The target is the DNA-directed RNA polymerase subunit alpha C-terminal domain-containing protein from Paracoccus.

Target sequence: MTGPQDPAASPPQTDDQTAPVRADGGRIRSDAMAQAMQQFVQAGAYHRVAVKHLVLSARAREGLIRLGVENLQQLVDASDADLAREHLLDADSIAEIRAEQRRILPV

Starting antibody, heavy and light variable domains: VH: EVQLVESGGSVVQPGRALRLSCAASGITFSGARMYWVRQAPGKGLEWLGVILPNLNITYYADSVKGRFTISRDNSKNTLYLQMNSLRIEDTAVYYCAKYLFLSIRRNKYMLVWGQGTTVTVSS VL: QSVLTQPRSVSGSPGQSVTISCTGTSSAVGGFDSVSWYQQHPGKAPKFMIYDVSKRASGVPDRFSGSKSGNTASLIISGLQAEDEADYYCSSDGPYFRLVFGGGTQLTVL

Co-folded model of the target and the binder:
Amino acid sequence: MTGPQDPAASPPQTDDQTAPVRADGGRIRSDAMAQAMQQFVQAGAYHRVAVKHLVLSARAREGLIRLGVENLQQLVDASDADLAREHLLDADSIAEIRAEQRRILPV
Amino acid sequence: EVQLVESGGSVVQPGRALRLSCAASGITFSGARMYWVRQAPGKGLEWLGVILPNLNITYYADSVKGRFTISRDNSKNTLYLQMNSLRIEDTAVYYCAKYLFLSIRRNKYMLVWGQGTTVTVSS
Amino acid sequence: QSVLTQPRSVSGSPGQSVTISCTGTSSAVGGFDSVSWYQQHPGKAPKFMIYDVSKRASGVPDRFSGSKSGNTASLIISGLQAEDEADYYCSSDGPYFRLVFGGGTQLTVL
Repeated sequence: MTGPQDPAASPPQTDDQTAPVRADGGRIRSDAMAQAMQQFVQAGAYHRVAVKHLVLSARAREGLIRLGVENLQQLVDASDADLAREHLLDADSIAEIRAEQRRILPV
Repeated sequence: EVQLVESGGSVVQPGRALRLSCAASGITFSGARMYWVRQAPGKGLEWLGVILPNLNITYYADSVKGRFTISRDNSKNTLYLQMNSLRIEDTAVYYCAKYLFLSIRRNKYMLVWGQGTTVTVSS
Repeated sequence: QSVLTQPRSVSGSPGQSVTISCTGTSSAVGGFDSVSWYQQHPGKAPKFMIYDVSKRASGVPDRFSGSKSGNTASLIISGLQAEDEADYYCSSDGPYFRLVFGGGTQLTVL
């Protein structure tokens, strides 16, 4: 499911270690979410690209959630100063976020 | 409080070029998502394009892609629309608009419009 | 440009309520999600009235309200006043940060 619902960040198992289709319900949902995200990115529907599905560290993702930045369109509209209002988002986290943003948006 | 002022509209012949400007006043201009929109006489609003904050990424309507270019100069608080190969159907009032994000946590925003500048393309 | 369909015109008497509809043809990937409404008096720039379907912009009277059901958004104007006579446009976010407008509705207050 979400990375936090596997709070076993220390646990020996990861989400990709899950059993087949049923036990890997996150996998089926993950595959469907990956397909949906890819469709949204390819179509430029950035307001439907959820922040939780970006390739980000847990710290960066949590910081964006606390700010209420839920999708890529909102992230583009937020300045670095806006992001920095959340103390979880230090300079390294913001740089990580902008690198992931740049990876997805056409240059 | 926030005001956008377009300028540069004039009467030009088909095939010519024209550059429009949009200056912010009453507030410090900062990199923000900005639009150009036009309205032909007696017609509705037509979105022309957008420039994104901080990255100067632009997107255009099919009707103007390849002919129009959006740019900005943050040091001058000015947005530009370079219009090349003008056609009679480009005759319109041209507006700039600024997306103003008022509260990130509450997803509260405002779209501020300029008063428009008139471009007439006629032979 | 994408299609947002509005009636050409609506009319109402002072004190009545009117509804202006805006119907999108959204797809699963580029849907009819965030709707805004603009008021335009003759010779004037558009004025930002409603955003995010139902939120009023600052200074907009509470007799203006917005709602959405499926692919149809509505602007409801109650207690009509003569000054409400104007053109009204809806817009929706489209792909690549584009802003999609409806064709506009002329409101006449009789």

Every effect reported below rests on how a structure prediction model scored the interface, and the structures are computed as well, so nothing here was measured in a laboratory. Residues are numbered sequentially along each chain.

The first step combined two mutations: serine in place of heavy Asn54, in the second heavy CDR, and lysine in place of light Tyr96, in the third light CDR. Asn54 only grazed the target's Ser79. Tyr96 did much more: its side chain hydrogen-bonded to the backbone of the target's Gln42 and lay against Ala43, Gly44 and Tyr46, while its backbone paired with that of Gly44. The pair was predicted to diminish binding, so the starting antibody remained the working design. In the new model Ser54 hydrogen-bonded to the backbone of the target's Val76 and to Gln101, but Lys96 kept only its contacts with Gly44. The antibody also shifted on the surface, and light Asp33 lost its hydrogen bond to the target's His47. A likely reason is that lysine, which has no aromatic ring, could not replace tyrosine's broad contact, though the two mutations were not separated here.

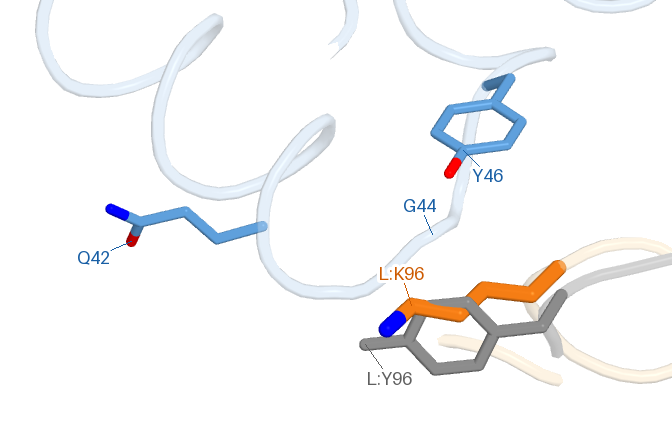
Lysine in place of light Tyr96, with the old side chain in gray, the new one in orange and the target's Gln42, Gly44 and Tyr46 in blue; the old binder is laid onto the new pose. Only one of the repeated predictions is pictured each time, with dashes for its possible hydrogen bonds; the description keeps to bonds found in a majority of the models.

The second step placed proline at heavy Tyr99, in the third heavy CDR, and glutamate at light Asp93, in the third light CDR. Tyr99 rested on the target's Asp77, and Asp93 hydrogen-bonded to its Gln73. Together the mutations were predicted to be harmless, with next to no change, and the working design stayed as it was. Pro99 had no lasting contact with the target, whereas Glu93 kept the hydrogen bond to Gln73. Nearby, heavy Tyr59 moved from the target's Pro106 to Tyr46. Glutamate carries the same charge as aspartate and is only slightly longer, which probably explains why that bond survived; the contacts do not show why losing Tyr99 cost so little.

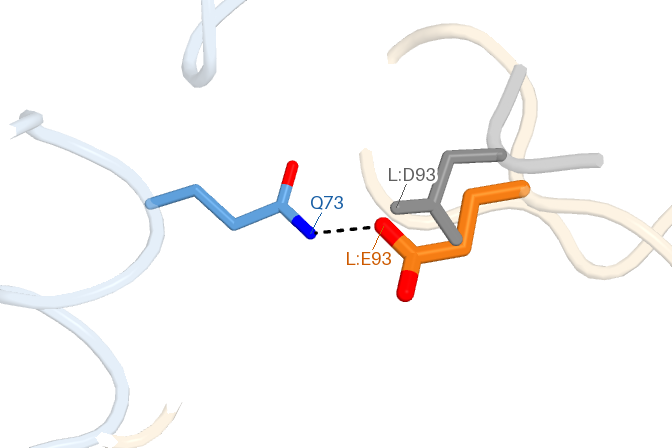
Glutamate in place of light Asp93, beside the target's Gln73.

The third step made three heavy-chain mutations: phenylalanine in place of Leu55, tyrosine in place of Ile57 and asparagine in place of Arg105. Leu55 scarcely met the target's Gln101, Ile57 sat against Leu105, and Arg105, in the third CDR, lay along Leu67. The triple mutant underperformed the working design in silico and was not kept. Phe55 now packed on the target's Arg102, and Tyr57 packed on Val107 and hydrogen-bonded to its backbone, yet Asn105 touched nothing steadily. The pose moved too, and heavy Tyr59 and Tyr99 lost their packing on Pro106 and Asp77. Asparagine is much shorter than arginine and uncharged, so it may simply have failed to reach Leu67; how much of the loss belongs to it remains open.

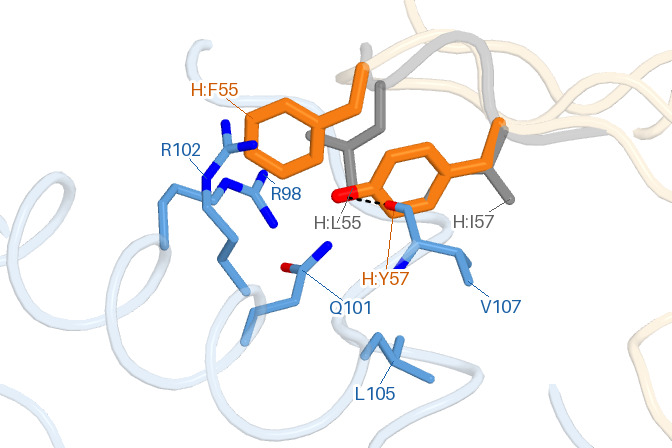
Phenylalanine in place of heavy Leu55 and tyrosine in place of heavy Ile57, near the target's Arg98, Gln101, Arg102, Leu105 and Val107; the old binder is laid onto the new pose.

The fourth step changed two residues in the first heavy CDR, with leucine in place of Phe29 and glycine in place of Ala32, and one in the first light CDR, with aspartate in place of Gly31. Neither heavy residue had a steady contact with the target, and light Gly31 just brushed its Arg48. This combination was predicted to boost binding, and it became the working design. The backbone of Gly32 now paired with that of the target's Asp77, and the backbone of its neighbor Arg33 also hydrogen-bonded to Asp77. Leu29 and light Asp31 made no steady contact of their own. Glycine has no side chain, which may have let the loop come closer, but the three mutations arrived together and the credit cannot be divided.

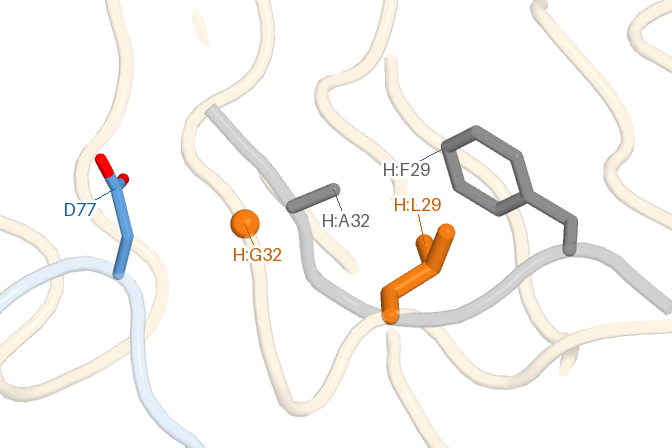
Glycine in place of heavy Ala32 and leucine in place of heavy Phe29, near the target's Asp77.

The fifth step put leucine at both heavy Tyr99 and heavy Phe101, in the third CDR. In the working design Tyr99 had no steady contact, its earlier packing on the target's Asp77 having gone in the previous step, while Phe101 lay against Asp77. The double mutant outperformed the working design in silico and replaced it. Leu99 took up the contact with Asp77, Leu101 turned to the target's Ala78, and heavy Ile104 regained packing on Val69. Leucine is smaller than either aromatic residue and wholly nonpolar, a plausible match for a small residue such as Ala78. The two mutations were made together, so neither can claim the gain alone.

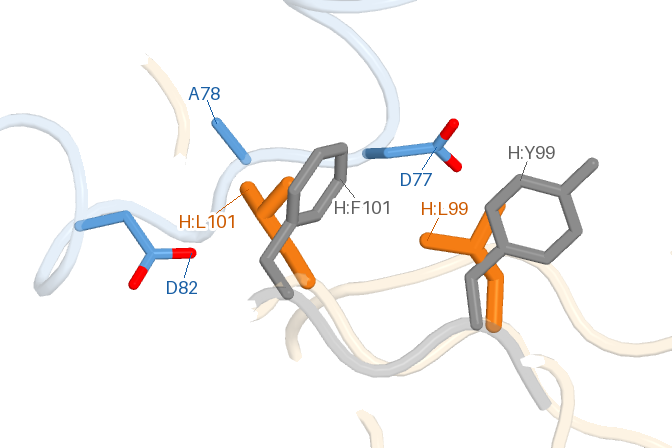
Leucine in place of heavy Phe101 and of heavy Tyr99, near the target's Asp77, Ala78 and Asp82.

The sixth step returned to serine in place of heavy Asn54, this time as the only mutation. Asn54 made just glancing contact with the target's Ala78, Ser79 and Arg98. The mutation was predicted to be helpful, and the working design now carried Ser54. The serine side chain hydrogen-bonded to the backbone of the target's Val76, heavy Leu55 packed on Arg98, and heavy Tyr59 hydrogen-bonded to the backbone of Pro106. Some contacts were lost, including the hydrogen bond from light Asp93 to Gln73. Serine is small and polar, so it probably fitted close to the target's backbone where the longer asparagine had not.

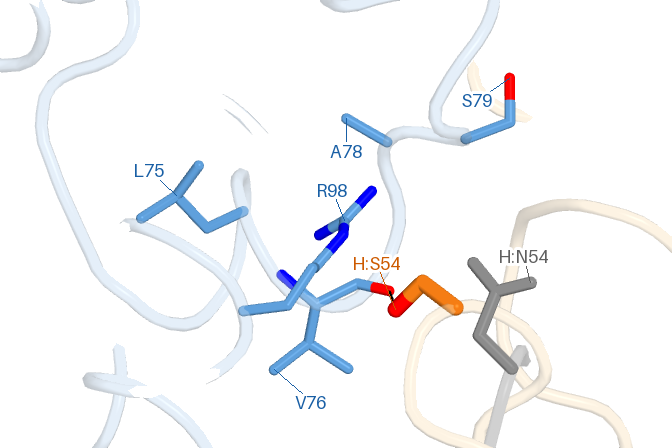
Serine in place of heavy Asn54, near the target's Leu75, Val76, Ala78, Ser79 and Arg98.

The seventh step introduced tryptophan in place of heavy Leu55 and phenylalanine in place of heavy Tyr109. Leu55 now packed on the target's Arg98, Gln101 and Arg102; Tyr109, late in the third CDR, barely met Gln73. The modelled interaction became much weaker, and both mutations were dropped. Trp55 still covered Arg98 and Arg102 but no longer Gln101, while Phe109 packed on Asp77. Meanwhile the hydrogen bonds of Ser54 to Val76, Gly32 to Asp77 and Tyr59 to Pro106 all disappeared. Tryptophan is far bulkier than leucine and may have pushed its neighbors out of place, although Phe109 could have contributed.

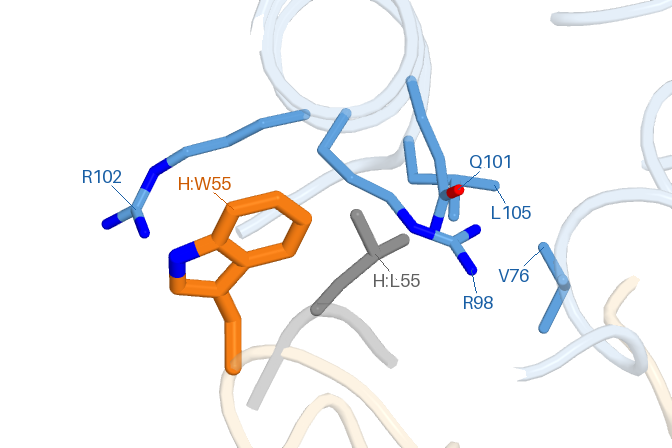
Tryptophan in place of heavy Leu55, near the target's Val76, Arg98, Gln101, Arg102 and Leu105.

The eighth step brought tyrosine in place of heavy Gly31, leucine in place of heavy Ile104 and aspartate in place of light Gly94. Gly31 skimmed the target's Asp77 and Ser79, and light Gly94 skimmed Ala43, Gly44 and Tyr46. Ile104 was better anchored, packing on Val69 and hydrogen-bonding through its backbone to Gln74. The combination was predicted to be very harmful, and the working design was unchanged. The model could not place any of the three new residues reliably, so there are no contacts from which to draw a reason.

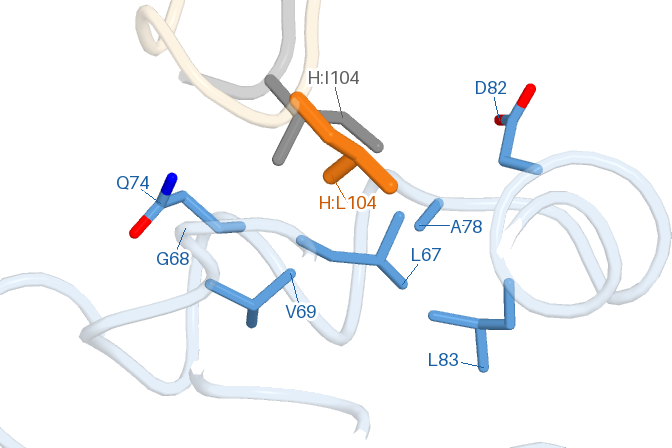
Leucine in place of heavy Ile104, near the target's Leu67, Gly68, Val69, Gln74, Ala78, Asp82 and Leu83.

The ninth step tried threonine in place of heavy Ser54, phenylalanine in place of heavy Leu99 and, again, aspartate in place of light Gly94. Ser54 held the backbone of the target's Val76, Leu99 packed on Asp77, and Gly94 made only passing contact. Binding was predicted to diminish sharply, and nothing was carried forward. Thr54 packed on Arg98 instead of bonding to Val76, Phe99 hardly reached Asp77, and Asp94 hydrogen-bonded to His47. As the pose shifted, light Asp33 lost its salt bridge with the target's Arg48. Losing that pairing of opposite charges is one probable cost, but the three mutations cannot be told apart.

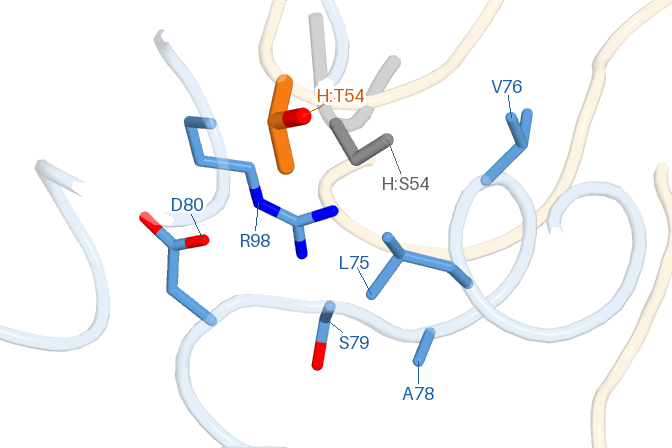
Threonine in place of heavy Ser54, near the target's Leu75, Val76, Ala78, Ser79, Asp80 and Arg98.

The tenth step replaced three heavy residues: Leu52 with glutamine, Ser54 with aspartate and Ile104 with leucine. Leu52 packed on the target's Val76, Ser54 bonded to that residue's backbone, and Ile104 had its contacts with Val69 and Gln74. The triple mutant greatly underperformed the working design in silico and was set aside. Its contacts were not all poorer. Gln52 hydrogen-bonded to the backbone of Val76 while still packing there, and Leu104 packed on Leu67, Val69, Ala78 and Asp82. Asp54, however, merely brushed Ser79, and Leu55 lost its packing on Arg98 and Arg102. Polar glutamine may suit nonpolar Val76 less well than leucine, but the contacts alone do not explain so large a drop.

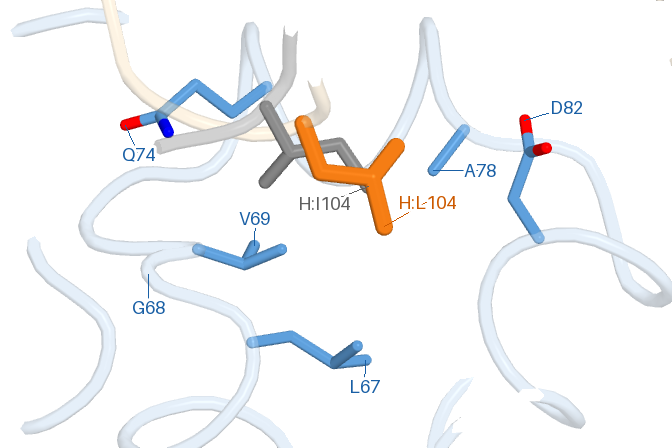
Leucine in place of heavy Ile104, near the target's Leu67, Gly68, Val69, Gln74, Ala78 and Asp82.

The eleventh step joined methionine in place of heavy Leu52 with two mutations in the third light CDR, alanine in place of Pro95 and leucine in place of Phe97. Leu52 packed on the target's Val76, Pro95 on Ala43, and Phe97 on Tyr46, Val76 and Leu105. The set was predicted to be harmful, and the working design stood. Met52 kept its place on Val76, but Ala95 made only slight contact, and Leu97 packed on Tyr46 alone, with a backbone hydrogen bond to the same residue. Leucine is smaller than phenylalanine and lacks its ring, so it probably covered less of the target, though the three mutations share the result.

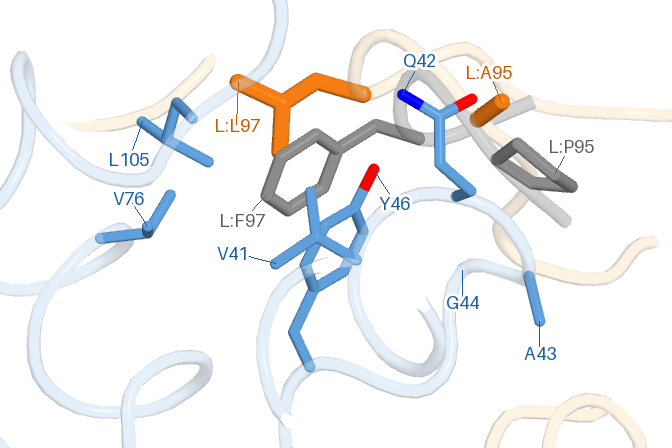
Leucine in place of light Phe97 and alanine in place of light Pro95, near the target's Val41, Gln42, Ala43, Gly44, Tyr46, Val76 and Leu105.

The twelfth step paired phenylalanine in place of heavy Leu52 with aspartate in place of heavy Ser54. The old residues both met Val76, Leu52 by packing and Ser54 by its hydrogen bond to the backbone. The modelled interaction got weaker, and neither mutation was retained. Phe52 still packed on Val76. Asp54 formed a salt bridge with the target's Arg98 and hydrogen-bonded to the backbone of Asp80, but it also sat close to that residue's negative charge. Repulsion between the two acids may have offset the new salt bridge; the share due to Phe52 is unknown.

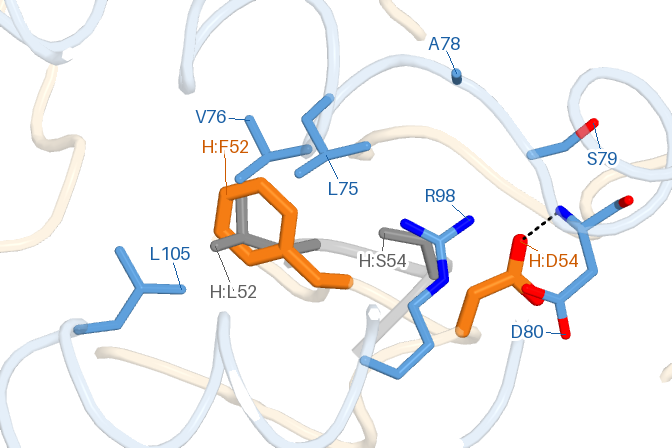
Aspartate in place of heavy Ser54 and phenylalanine in place of heavy Leu52, near the target's Leu75, Val76, Ala78, Ser79, Asp80, Arg98 and Leu105.

The thirteenth step was a single mutation, lysine in place of heavy Arg105. The arginine side chain hydrogen-bonded to the backbone of the target's Arg66 and packed on Leu67. The change was predicted to be harmless, leaving binding about level, and the working design kept its arginine. Lys105 gave up the hydrogen bond but still packed on Leu67. Both side chains are long and positively charged, which likely explains why one could stand in for the other.

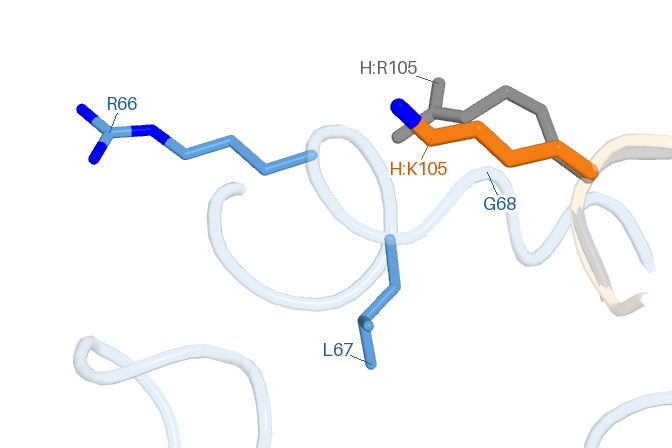
Lysine in place of heavy Arg105, near the target's Arg66, Leu67 and Gly68.

The fourteenth step combined valine in place of heavy Leu55, leucine in place of heavy Ile104 and asparagine in place of light Ser34. Leu55 spanned Arg98, Gln101 and Arg102, Ile104 held Val69 and Gln74, and light Ser34 barely touched His47. The trio was predicted to diminish binding and was not adopted. Val55 packed only on Arg98. Leu104 packed on Val69, Gln74 and Ala78 and kept its backbone hydrogen bond, while Asn34 remained marginal. Ser54 also exchanged its bond with Val76 for one with Arg98. Valine is shorter than leucine and probably could not span the same patch, though it was not tested alone.

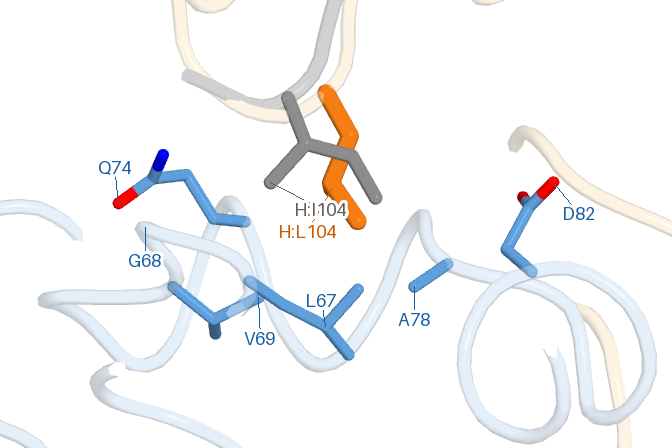
Leucine in place of heavy Ile104, near the target's Leu67, Gly68, Val69, Gln74, Ala78 and Asp82.

The fifteenth step tested methionine in place of heavy Leu55 by itself. Leu55 was still packed on the target's Arg98, Gln101 and Arg102. The mutant underperformed in silico, and the working design kept its leucine. Met55 packed on Arg102 alone, Ser54 swapped its bond to the Val76 backbone for one to Gln101, and the backbone hydrogen bond from Ile104 to Gln74 was lost. Methionine is nonpolar like leucine but more flexible, which may have made it a less dependable fit.

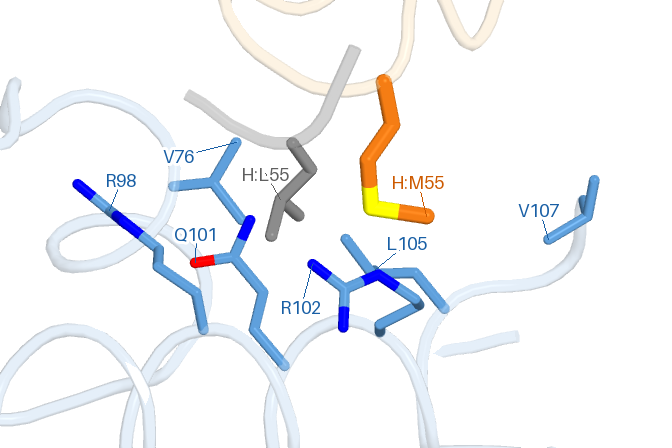
Methionine in place of heavy Leu55, near the target's Val76, Arg98, Gln101, Arg102, Leu105 and Val107.

The best design overall was therefore the one reached at the sixth step, predicted to bind far better than the starting antibody. It carried heavy Leu29, Gly32, Ser54, Leu99 and Leu101, and light Asp31.

Final design, heavy and light variable domains: VH: EVQLVESGGSVVQPGRALRLSCAASGITLSGGRMYWVRQAPGKGLEWLGVILPSLNITYYADSVKGRFTISRDNSKNTLYLQMNSLRIEDTAVYYCAKLLLLSIRRNKYMLVWGQGTTVTVSS VL: QSVLTQPRSVSGSPGQSVTISCTGTSSAVGDFDSVSWYQQHPGKAPKFMIYDVSKRASGVPDRFSGSKSGNTASLIISGLQAEDEADYYCSSDGPYFRLVFGGGTQLTVL

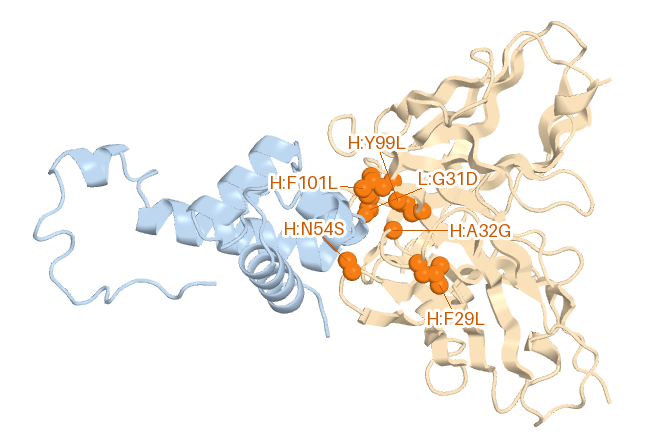
The whole final complex, with the target in pale blue, the binder in pale orange and the side chains that differ from the start shown as orange spheres.

Taken together, the predictions favored a binder that meets this target's Val76 with a nonpolar residue at heavy 52 and a small hydroxyl at heavy 54. Serine at 54 has the firmest support, since it helped on its own; threonine and aspartate there appeared only in losing combinations. At heavy 55 the predictions favored leucine across Arg98, Gln101 and Arg102. Methionine was worse alone, and phenylalanine, tryptophan and valine all lost in company. Leucines at heavy 99 and 101 were favored as a pair against Asp77 and Ala78, and glycine at heavy 32 came with backbone bonding to Asp77, though its own share is unproven. Heavy 105 seemed to need a long, positively charged side chain, either arginine or lysine. Isoleucine at heavy 104 is the cautious choice, because leucine there lost three times but never alone.

On the light chain, Asp33 paired with the target's Arg48 throughout the working designs and was never mutated, so keeping it is sensible rather than proven. Aromatic residues at 96 and 97 were favored near Tyr46, with the same caution about combined mutations. What the predictions advise avoiding is bulk at heavy 55, a negative charge at heavy 54 near Asp80, and, more tentatively, aspartate at light 94, which was present in two of the heaviest losses.